A nanobody against an RNA 2',3'-cyclic phosphodiesterase

A phenylalanine lies on a strand of our target, close to a helix that carries both hydrophobic and acidic side chains. This is the site we will look at, on an RNA 2',3'-cyclic phosphodiesterase from Archaeoglobales, and our binder is a nanobody. All the structures here are models, and the effects on binding are computed estimates that no experiment has tested.

The target sequence: MRLFVAVDLSENVREEVYRLTRSFTPFNGVKTVEKENLHITLKFLGEVKESKLNKITEKLGEIDFEKFELSFRGIGFFPNISRMRVIWVGVKDDSKINILAEEVEKRLAELKFKRENRFKAHATIARIKRLNPSDKTRILNLLEGYEDREFGDMVVEKFVLKKSTLTPKGPIYEDVEVFELK

The starting nanobody: QVQLQESGGGLVQAGGSLRLSCAASERDLNVSAMGWFRQGPGKEREFAAAIKVYSGKTYYADSVKGRFTISRDNDKNTVYLQMNSLKPDDTAVYYCAARLFGSYGPRGSEEAYDYWGQGTQVTVSS

Predicted complex (target, then binder):
């Protein structure tokens, strides 16, 4: 089963970010993320045997972390301009979510999941399958126009272990376990 | 890793002109805007001008508006600052700055920029 640890966006932030995604629907080869799927990934676990699930949920449950605020702003892409794959919305003041991501890394490293050295908090809003040079320029101009846009605030009250199932219409996410913050 | 290199600074008489250049070392940049800041003797570094890479929209500090023109070479990741009608008060170290996609902040604020050049001295004599 394909697993990842995430923070879901609040409903008000999802509404703001979803409105932004409509700017990308004219582009053939760009697939926008559905409103219900908007999240920040803390760690991707990859393909995991079902027999490991109880140990994973036990380790993640050991995390003791206070609630904190996030503000969503800024728009960018990964990995670089020659290979644009993912368009994303960023966060202001990522200090707390960076610490939470490190706690997740530490607990899962005890189960031999490989540590990731770089974490950048972001919410993926679109994926690029194919892009001709003309559409790439149009997208970059569009991104530049949103660089000062704010997409709202939320309180992070929980993180979630999610299962990803690939379908012909895209991924379906299911909550496996919810972990409340204090 | 981006390195910015300024050139074109020097000594000029009041009323004269100079053109500054700033070249970025890396081709695969996620740069959304380029800017110029300046720091005069005993002063804080201040915004002078900025240009958005894709739209070409420009921004100027009030103190240079109408005298300075920022422009960009589409092919070379190079930004220029044309400085006309120079005054002794324009004497400063001029810094080039680059803003990446994903950054946030007012375009006149130093914290909105991710990479900085070493600076080039402009001296305007009376």
């Amino acid at each position: 089963m394909r697993l990842f640890v995430a923070v879901d966006l609040s409903e008000n932030v999802r509404e703001e970010v979803y409105r932004l995604t409509r700017s990308f629907t004219p582009f053939n080869g760009v697939k926008t993320v559905e409103k219900e799927n908007l999240h920040i990934t803390l760690k991707f676990l990859g393909e995991v045997k079902e027999s490991k699930l109880n140990k994973i949920t036990e380790k993640l449950g050991e995390i003791d972390f206070e609630k904190f605020e996030l503000s969503f702003r800024g728009i960018g892409f990964f990995p670089n301009i020659s290979r644009m794959r993912v368009i994303w919305v960023g966060v202001k003041d990522d200090s707390k979510i960076n610490i939470l991501a490190e706690e997740v890394e530490k607990r899962l490293a005890e189960l031999k999941f490989k540590r990731e050295n770089r974490f950048k908090a972001h919410a993926t809003i679109a994926r690029i399958k194919r892009l001709n040079p003309s559409d790439k320029t149009r997208i970059l101009n569009l991104l530049e126009g949103y660089e000062d846009r704010e997409f709202g605030d939320m309180v992070v009250e929980k993180f979630v272990l999610k299962k990803s199932t690939l379908t012909p219409k895209g991924p379906i996410y299911e909550d496996v376990e919810v972990f409340e913050l204090k | 890793q981006v390195q910015l290199q300024e050139s074109g600074g020097g000594l000029v008489q009041a009323g004269g002109s100079l053109r500054l250049s700033c070249a970025a070392s890396e081709r695969d940049l996620n740069v959304s805007a380029m800017g110029w800041f300046r720091q005069g003797p005993g002063k804080e570094r201040e915004f002078a001008a900025a240009i958005k890479v894709y739209s070409g929209k420009t921004y100027y500090a009030d103190s240079v508006k109408g005298r300075f023109t920022i422009s960009r070479d589409n092919d070379k990741n190079t930004v220029y600052l044309q400085m006309n009608s120079l005054k002794p008060d324009d004497t400063a170290v001029y810094y080039c700055a680059a803003r990446l996609f994903g950054s946030y902040g007012p375009r006149g604020s130093e914290e909105a920029y991710d990479y900085w050049g070493q600076g080039t001295q402009v001296t305007v004599s009376s």

Residues are numbered sequentially along each chain, without an antibody numbering scheme. Every substitution is in the binder, and each trial is compared with the best design so far.

Trial 1. We begin with Lys52 to Tyr, Val53 to Arg and Ser103 to Thr. Lys52 forms a salt bridge with the target's Glu147 and leans on Glu144, the Val53 backbone hydrogen-bonds to Glu144, and Ser103 grazes Gly74 and Glu147. Together they are predicted to improve binding, and we keep all three. Tyr52 lies against both glutamates and hydrogen-bonds to Glu147, Arg53 keeps the backbone bond, and Thr103 makes no lasting contact. The ring's broader contact may help, but we cannot apportion the credit.

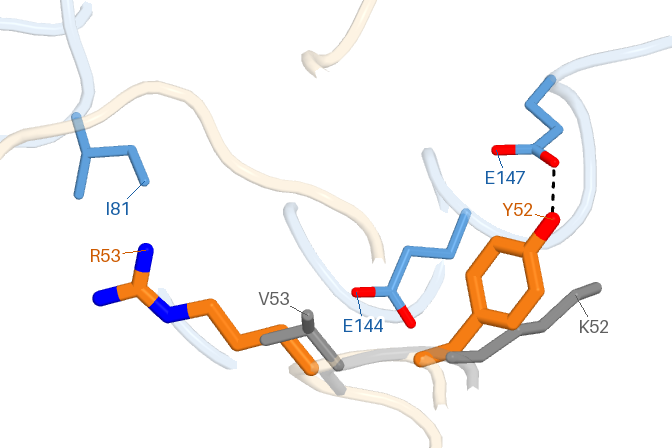
Lys52 to Tyr and Val53 to Arg near the target's Glu144 and Glu147, with old side chains gray, new ones orange and target residues blue. Each close-up shows one of several predicted models, with close polar atoms joined by dashes; the text counts only contacts that most of the models share.

Trial 2. Next is Tyr54 to Trp, in CDR2. The tyrosine covers the target's Ile81, Leu140, Asn141 and Glu144. In predicted binding, the variant is on par with the best design so far, and Tyr54 stays. Tryptophan loses touch with Asn141 but holds the rest, so this partly hydrophobic patch seems to accept either ring.

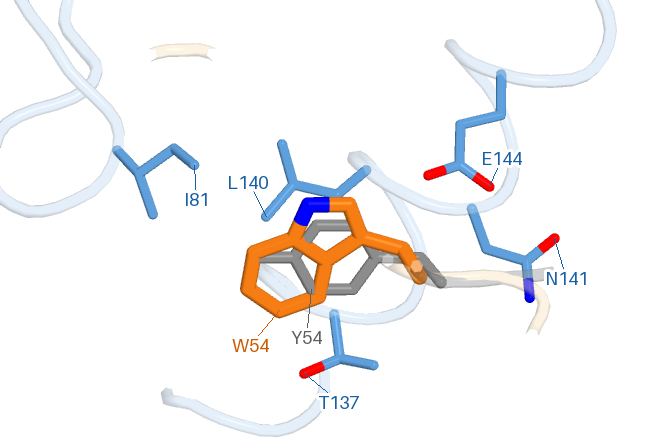
Tyr54 to Trp beside the target's Ile81, Leu140, Asn141 and Glu144.

Trial 3. Now take Leu29 to Ser with Tyr104 to Phe. Leu29 only brushes the target's Ile81, while Tyr104 rests on Arg73. Assuming the binder acquires both, we expect a less stable complex, so neither is kept. The contacts are essentially unchanged and don't explain the loss. The missing hydroxyl is a suspect, since it bonded to the target's Glu150 in the starting design.

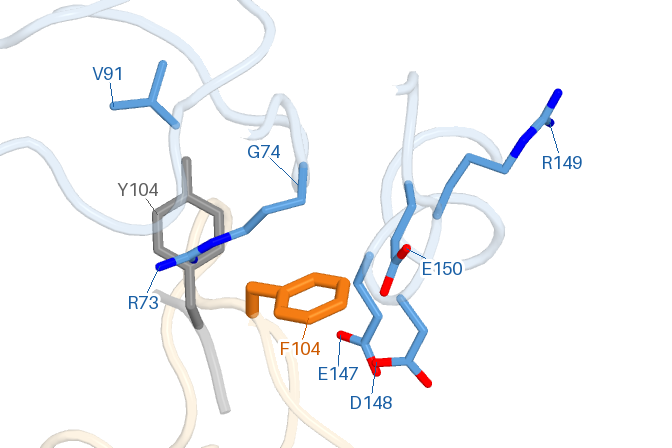
Tyr104 to Phe near the target's Arg73, Asp148 and Glu150.

Trial 4. Gly102, in CDR3, makes a backbone-to-backbone hydrogen bond with the target's Ile75. Consider Gly102 to Ile, which is predicted to worsen binding greatly. The model no longer places the nanobody reliably. Where two backbones come this close, there is probably no room for a branched side chain.

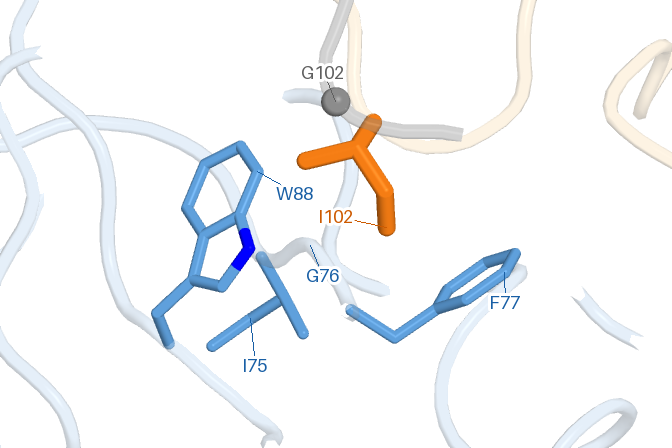
Gly102 to Ile by the target's Ile75, Gly76, Phe77 and Trp88.

Trial 5. One position back, we try Phe101 to Met. The ring nestles among the target's Phe77, the phenylalanine we began with, and Leu140, Leu143 and Glu144. For binding, methionine is computed to be far inferior, and no trustworthy complex emerges. It is hydrophobic too, but a flexible chain presumably cannot fill this space as a flat, rigid ring does.

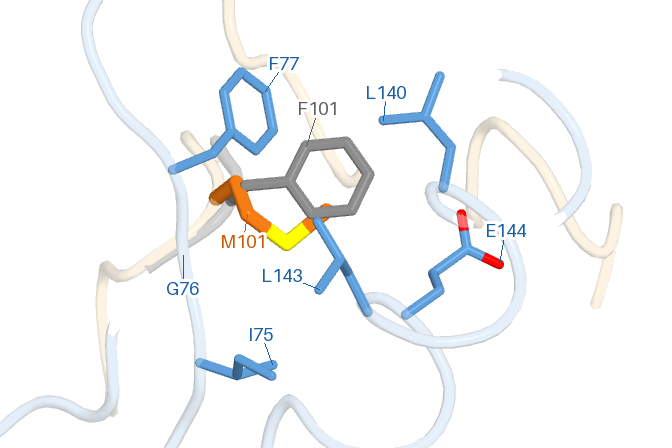
Phe101 to Met among the target's Phe77, Leu140, Leu143 and Glu144.

Trial 6. Here we pair Arg107 to Ala with Ala112 to Val. Neither CDR3 residue has a persistent contact with the target at this stage. With both in place, the modelled complex is more stable, and we carry them forward. The new residues don't engage the target either. However, the binder's Tyr104 now reaches the target's Arg149 and Glu150, and its Arg99 gains a hydrogen bond to the Glu147 backbone while losing a salt bridge with Asp148. The effect may be indirect, through the way the loop settles.

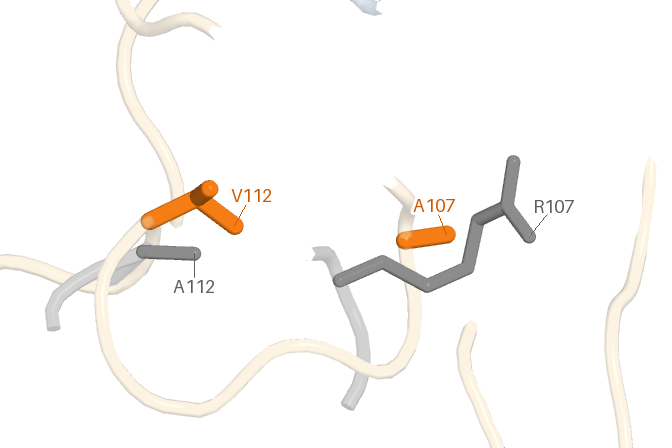
Arg107 to Ala and Ala112 to Val, with no target residue near enough to draw.

Trial 7. In CDR1, Asn30 sits against the target's Phe77 and Asn80 and hydrogen-bonds to the backbone of Pro79 and Ile81. Consider Asn30 to Tyr, which the model expects to weaken binding. We keep the asparagine. Tyrosine touches only Ile81, and the backbone bonds are gone. A small amide probably fits this target loop in a way that a long ring cannot.

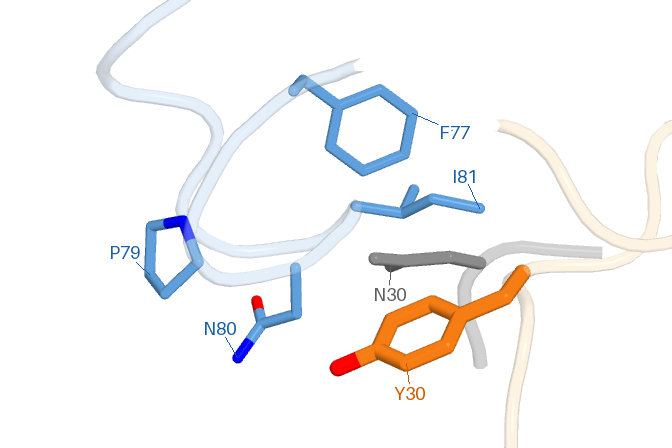
Asn30 to Tyr beside the target's Phe77, Pro79, Asn80 and Ile81.

Trial 8. Thr103 to Ser restores a starting residue, at a position that just skims the target's Gly74 and Glu147. Predicted binding is level with the best design so far, so threonine stays. Serine makes the same faint contacts. The methyl group seems to matter little, which hints that the gain in trial 1 came from CDR2.

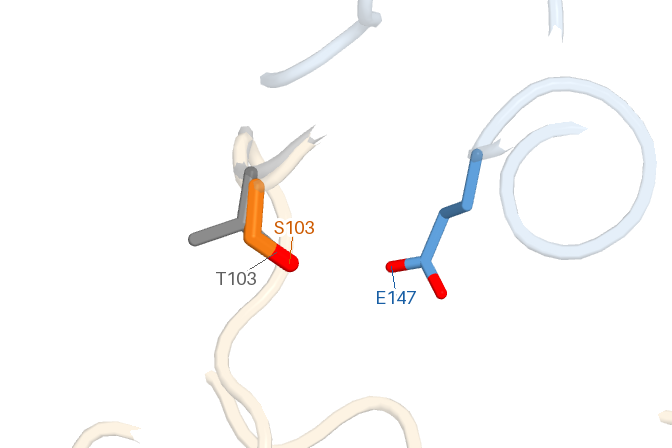
Thr103 to Ser near the target's Glu147.

Trial 9. We return to the glycine that bonds with the backbone of the target's Ile75, this time with Gly102 to Lys. Assuming the binder acquires it, the complex is predicted to be far less stable, and its arrangement becomes uncertain. A flexible, charged side chain fares like the branched, hydrophobic one, suggesting a need for glycine's small size or backbone freedom.

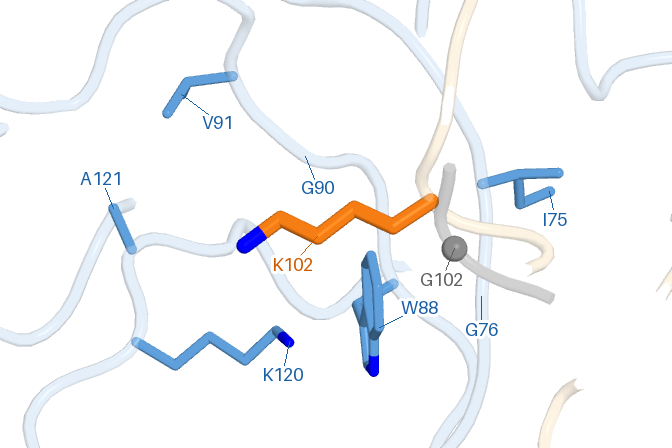
Gly102 to Lys near the target's Ile75, Gly76 and Trp88.

Trial 10. Glu111 has no regular partner on the target. Consider Glu111 to Asp, which is predicted to leave binding about where it was, and is not adopted. Aspartate also stays clear of the target. Shortening a side chain away from the interface, with its charge intact, apparently changes little.

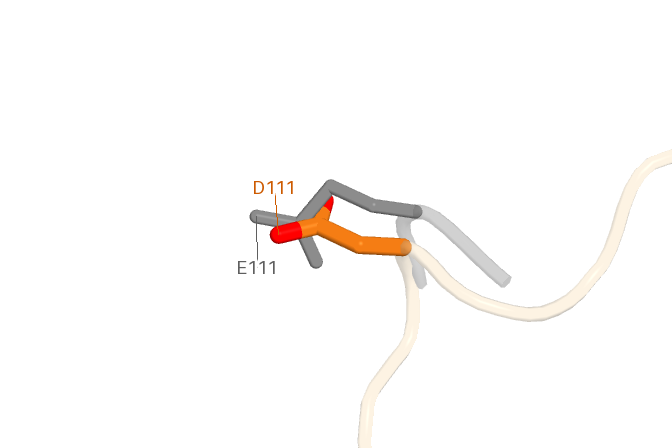
Glu111 to Asp, with no target residue close enough to show.

Trial 11. Now we combine Ser55 to Leu and Tyr104 to Arg. Ser55 hydrogen-bonds to the target's Glu144 through both backbone and side chain. Tyr104 lies across Arg73, Gly74, Asp148, Arg149 and Glu150, and hydrogen-bonds to Glu150. In computed binding, the pair falls far below the best design so far, with no dependable placement on the target. Leucine has no hydroxyl to offer, and arginine would bring positive charge near the target's arginines. Either could be responsible.

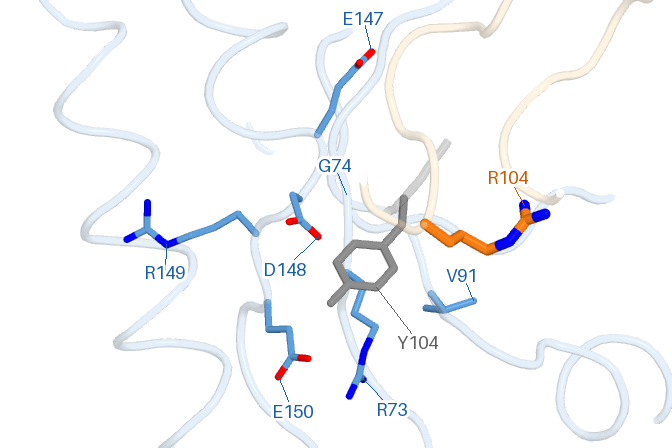
Tyr104 to Arg, laid onto the earlier design's pose, near the target's Arg73, Asp148, Arg149 and Glu150.

Trial 12. Next come Asn30 to Gly and Tyr104 to Leu. The asparagine bonds to the target's loop at Pro79 and Ile81, and the tyrosine spans the surface from Arg73 to Glu150. With both substitutions, we expect a much less stable complex. Gly30 hardly reaches Phe77 and Ile81, while Leu104 retains only Arg73 and Asp148. Losing hydrogen bonds in two separate places plausibly adds up.

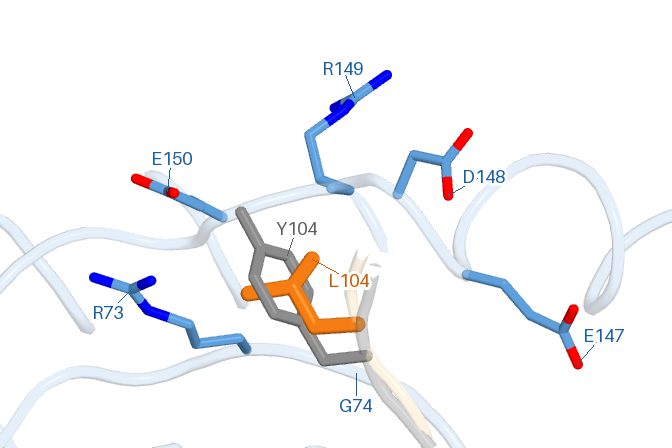
Tyr104 to Leu near the target's Arg73, Asp148 and Glu150.

Trial 13. Tyr52 leans on the target's Glu144, Ser55 hydrogen-bonds to it, and Tyr104 covers the patch around Arg73 and Glu150. Consider Tyr52 to Arg, Ser55 to Glu and Tyr104 to Gly, which together are predicted to worsen binding. Arg52 gains salt bridges with the target's Glu147 and Asp148, but Glu55 puts a negative charge beside Glu144, and Gly104 makes only glancing contact. The salt bridges seem not to make up for the repulsion and the missing ring.

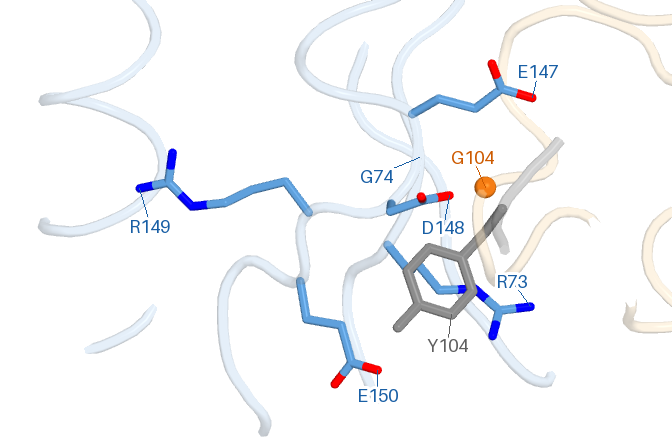
Tyr104 to Gly near the target's Arg73, Gly74 and Glu147.

Trial 14. We try Asp28 to Thr, Asn30 to Trp and Thr103 to Arg. Asp28 now only skirts the target's Asn80, Ile81 and Ser82, Asn30 bonds to that loop's backbone, and Thr103 grazes Gly74 and Glu147. As a binder, this variant is predicted to be far inferior, and the model cannot settle on a complex. A bulky ring at position 30 is a reasonable suspect after trial 7, though the other substitutions may contribute.

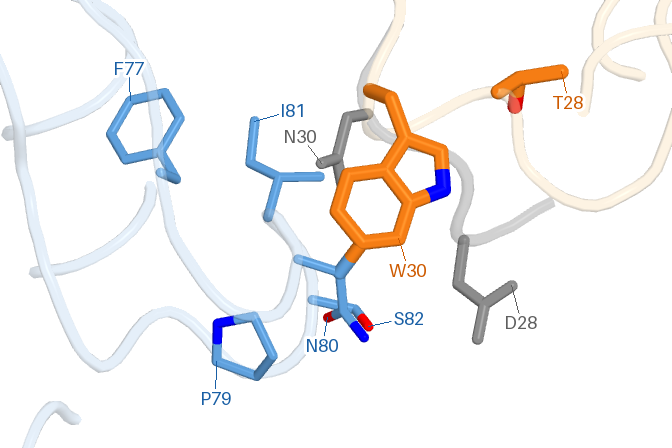
Asn30 to Trp and Asp28 to Thr beside the target's Phe77, Asn80, Ile81 and Ser82.

Trial 15. Leu29 to Ser now comes alone, replacing a residue in marginal contact with the target's Ile81. Assuming the binder acquires it, the predicted complex is more stable, and we keep it. Serine's contact is just as faint, so the interface doesn't explain the gain. The result does point toward Tyr104 to Phe as the cost in trial 3, although the surrounding design has since changed.

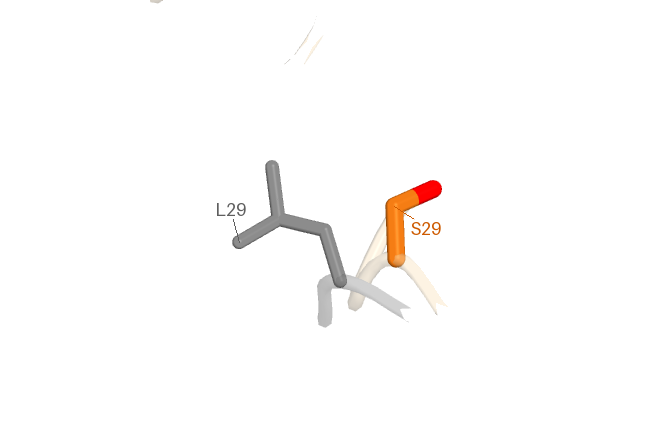
Leu29 to Ser, with no target residue within drawing range.

Trial 16. Asp28 lightly brushes the target's Ile81 and Ser82, while Tyr52 and Ser55 both hold Glu144. Consider Asp28 to Trp, Tyr52 to Ala and Ser55 to Ala, which are expected to worsen binding sharply. No convincing complex is found. The alanines remove a ring and a hydroxyl from around Glu144, a likely cost, but we cannot separate it from the added bulk at position 28.

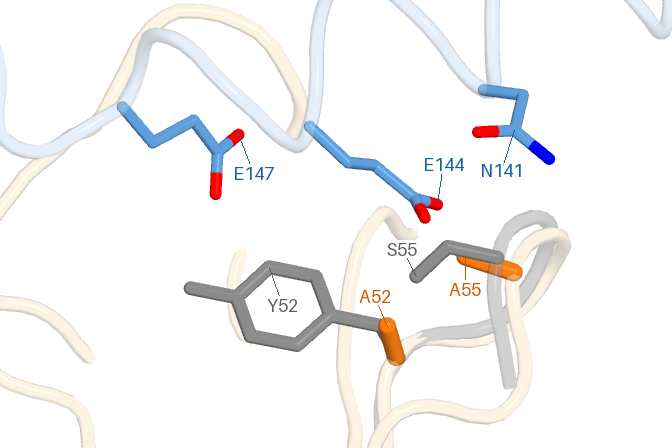
Ser55 to Ala and Tyr52 to Ala, laid onto the earlier design's pose, near the target's Asn141, Glu144 and Glu147.

Trial 17. Take Gly105 to Glu, where the binder's backbone hydrogen-bonds to the backbone of the target's Glu147. Predicted binding is far below that of the best design so far, and the nanobody's position becomes doubtful. Glutamate may crowd this close approach, and it would bring negative charge toward the target's Glu147 and Asp148.

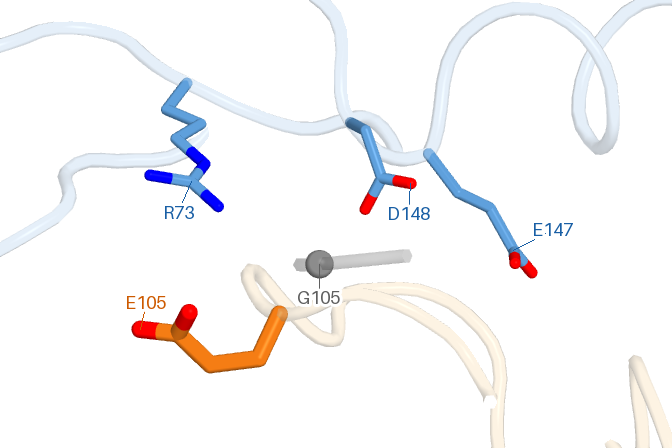
Gly105 to Glu near the target's Arg73, Glu147 and Asp148.

Trial 18. Here we have Asp28 to Ser, Ser55 to Ile and Gly105 to Thr. Asp28 is at the fringe of the target's Ile81 and Ser82, Ser55 bonds to Glu144, and Gly105 bonds to the Glu147 backbone. With all three, the modelled complex is far less stable and has no well-defined arrangement. Threonine is uncharged, so crowding at position 105 would fit both this trial and trial 17, but losing the Ser55 hydroxyl could also account for it.

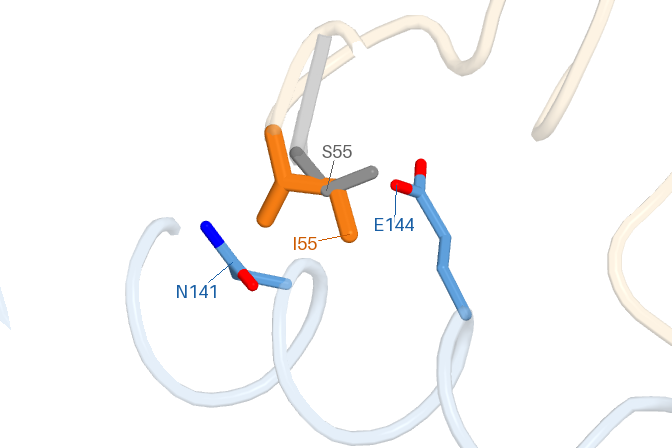
Ser55 to Ile, laid onto the earlier design's pose, near the target's Asn141 and Glu144.

The best design overall is the one from trial 15. It carries Leu29 to Ser, Lys52 to Tyr, Val53 to Arg, Ser103 to Thr, Arg107 to Ala and Ala112 to Val. Its interface is modelled with confidence, and it is predicted to bind far better than the starting nanobody.

Its sequence: QVQLQESGGGLVQAGGSLRLSCAASERDSNVSAMGWFRQGPGKEREFAAAIYRYSGKTYYADSVKGRFTISRDNDKNTVYLQMNSLKPDDTAVYYCAARLFGTYGPAGSEEVYDYWGQGTQVTVSS

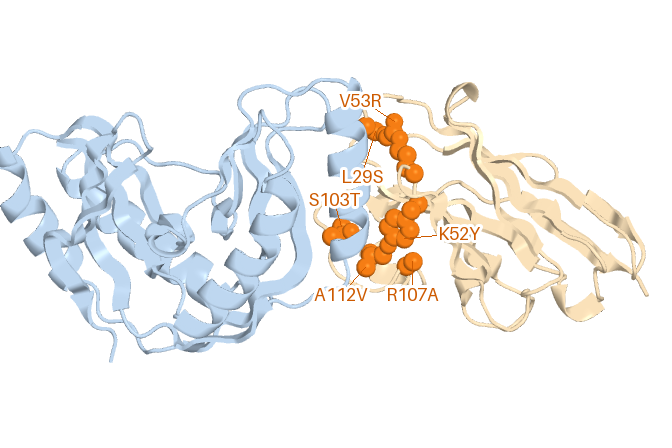
The whole final complex, with the target pale blue, the binder pale orange and the side chains that differ from the start as orange spheres.

So what does this target want? In CDR3, the predictions favor phenylalanine at 101, against the target's Phe77, Leu140 and Leu143, and glycines at 102 and 105, where the backbones meet. Tyrosine at 104 appears to suit the charged patch around the target's Arg73 and Glu150, though it was never changed alone. The binder's Arg99 and Ser32, both left untested, supply polar partners for the target's Glu147.

In the other loops, the models favor asparagine at 30 for the backbone around the target's Ile81, and tyrosine or tryptophan at 54 over Leu140. Tyrosine at 52 and serine at 55 appear to suit the target's Glu144, on evidence from combined substitutions. The predictions argue against side chains on the two glycines, a flexible chain at 101, bulky rings at 30 and, more tentatively, added negative charge beside the acidic helix. They leave room for change at positions with little direct contact, such as 29, 107 and 112.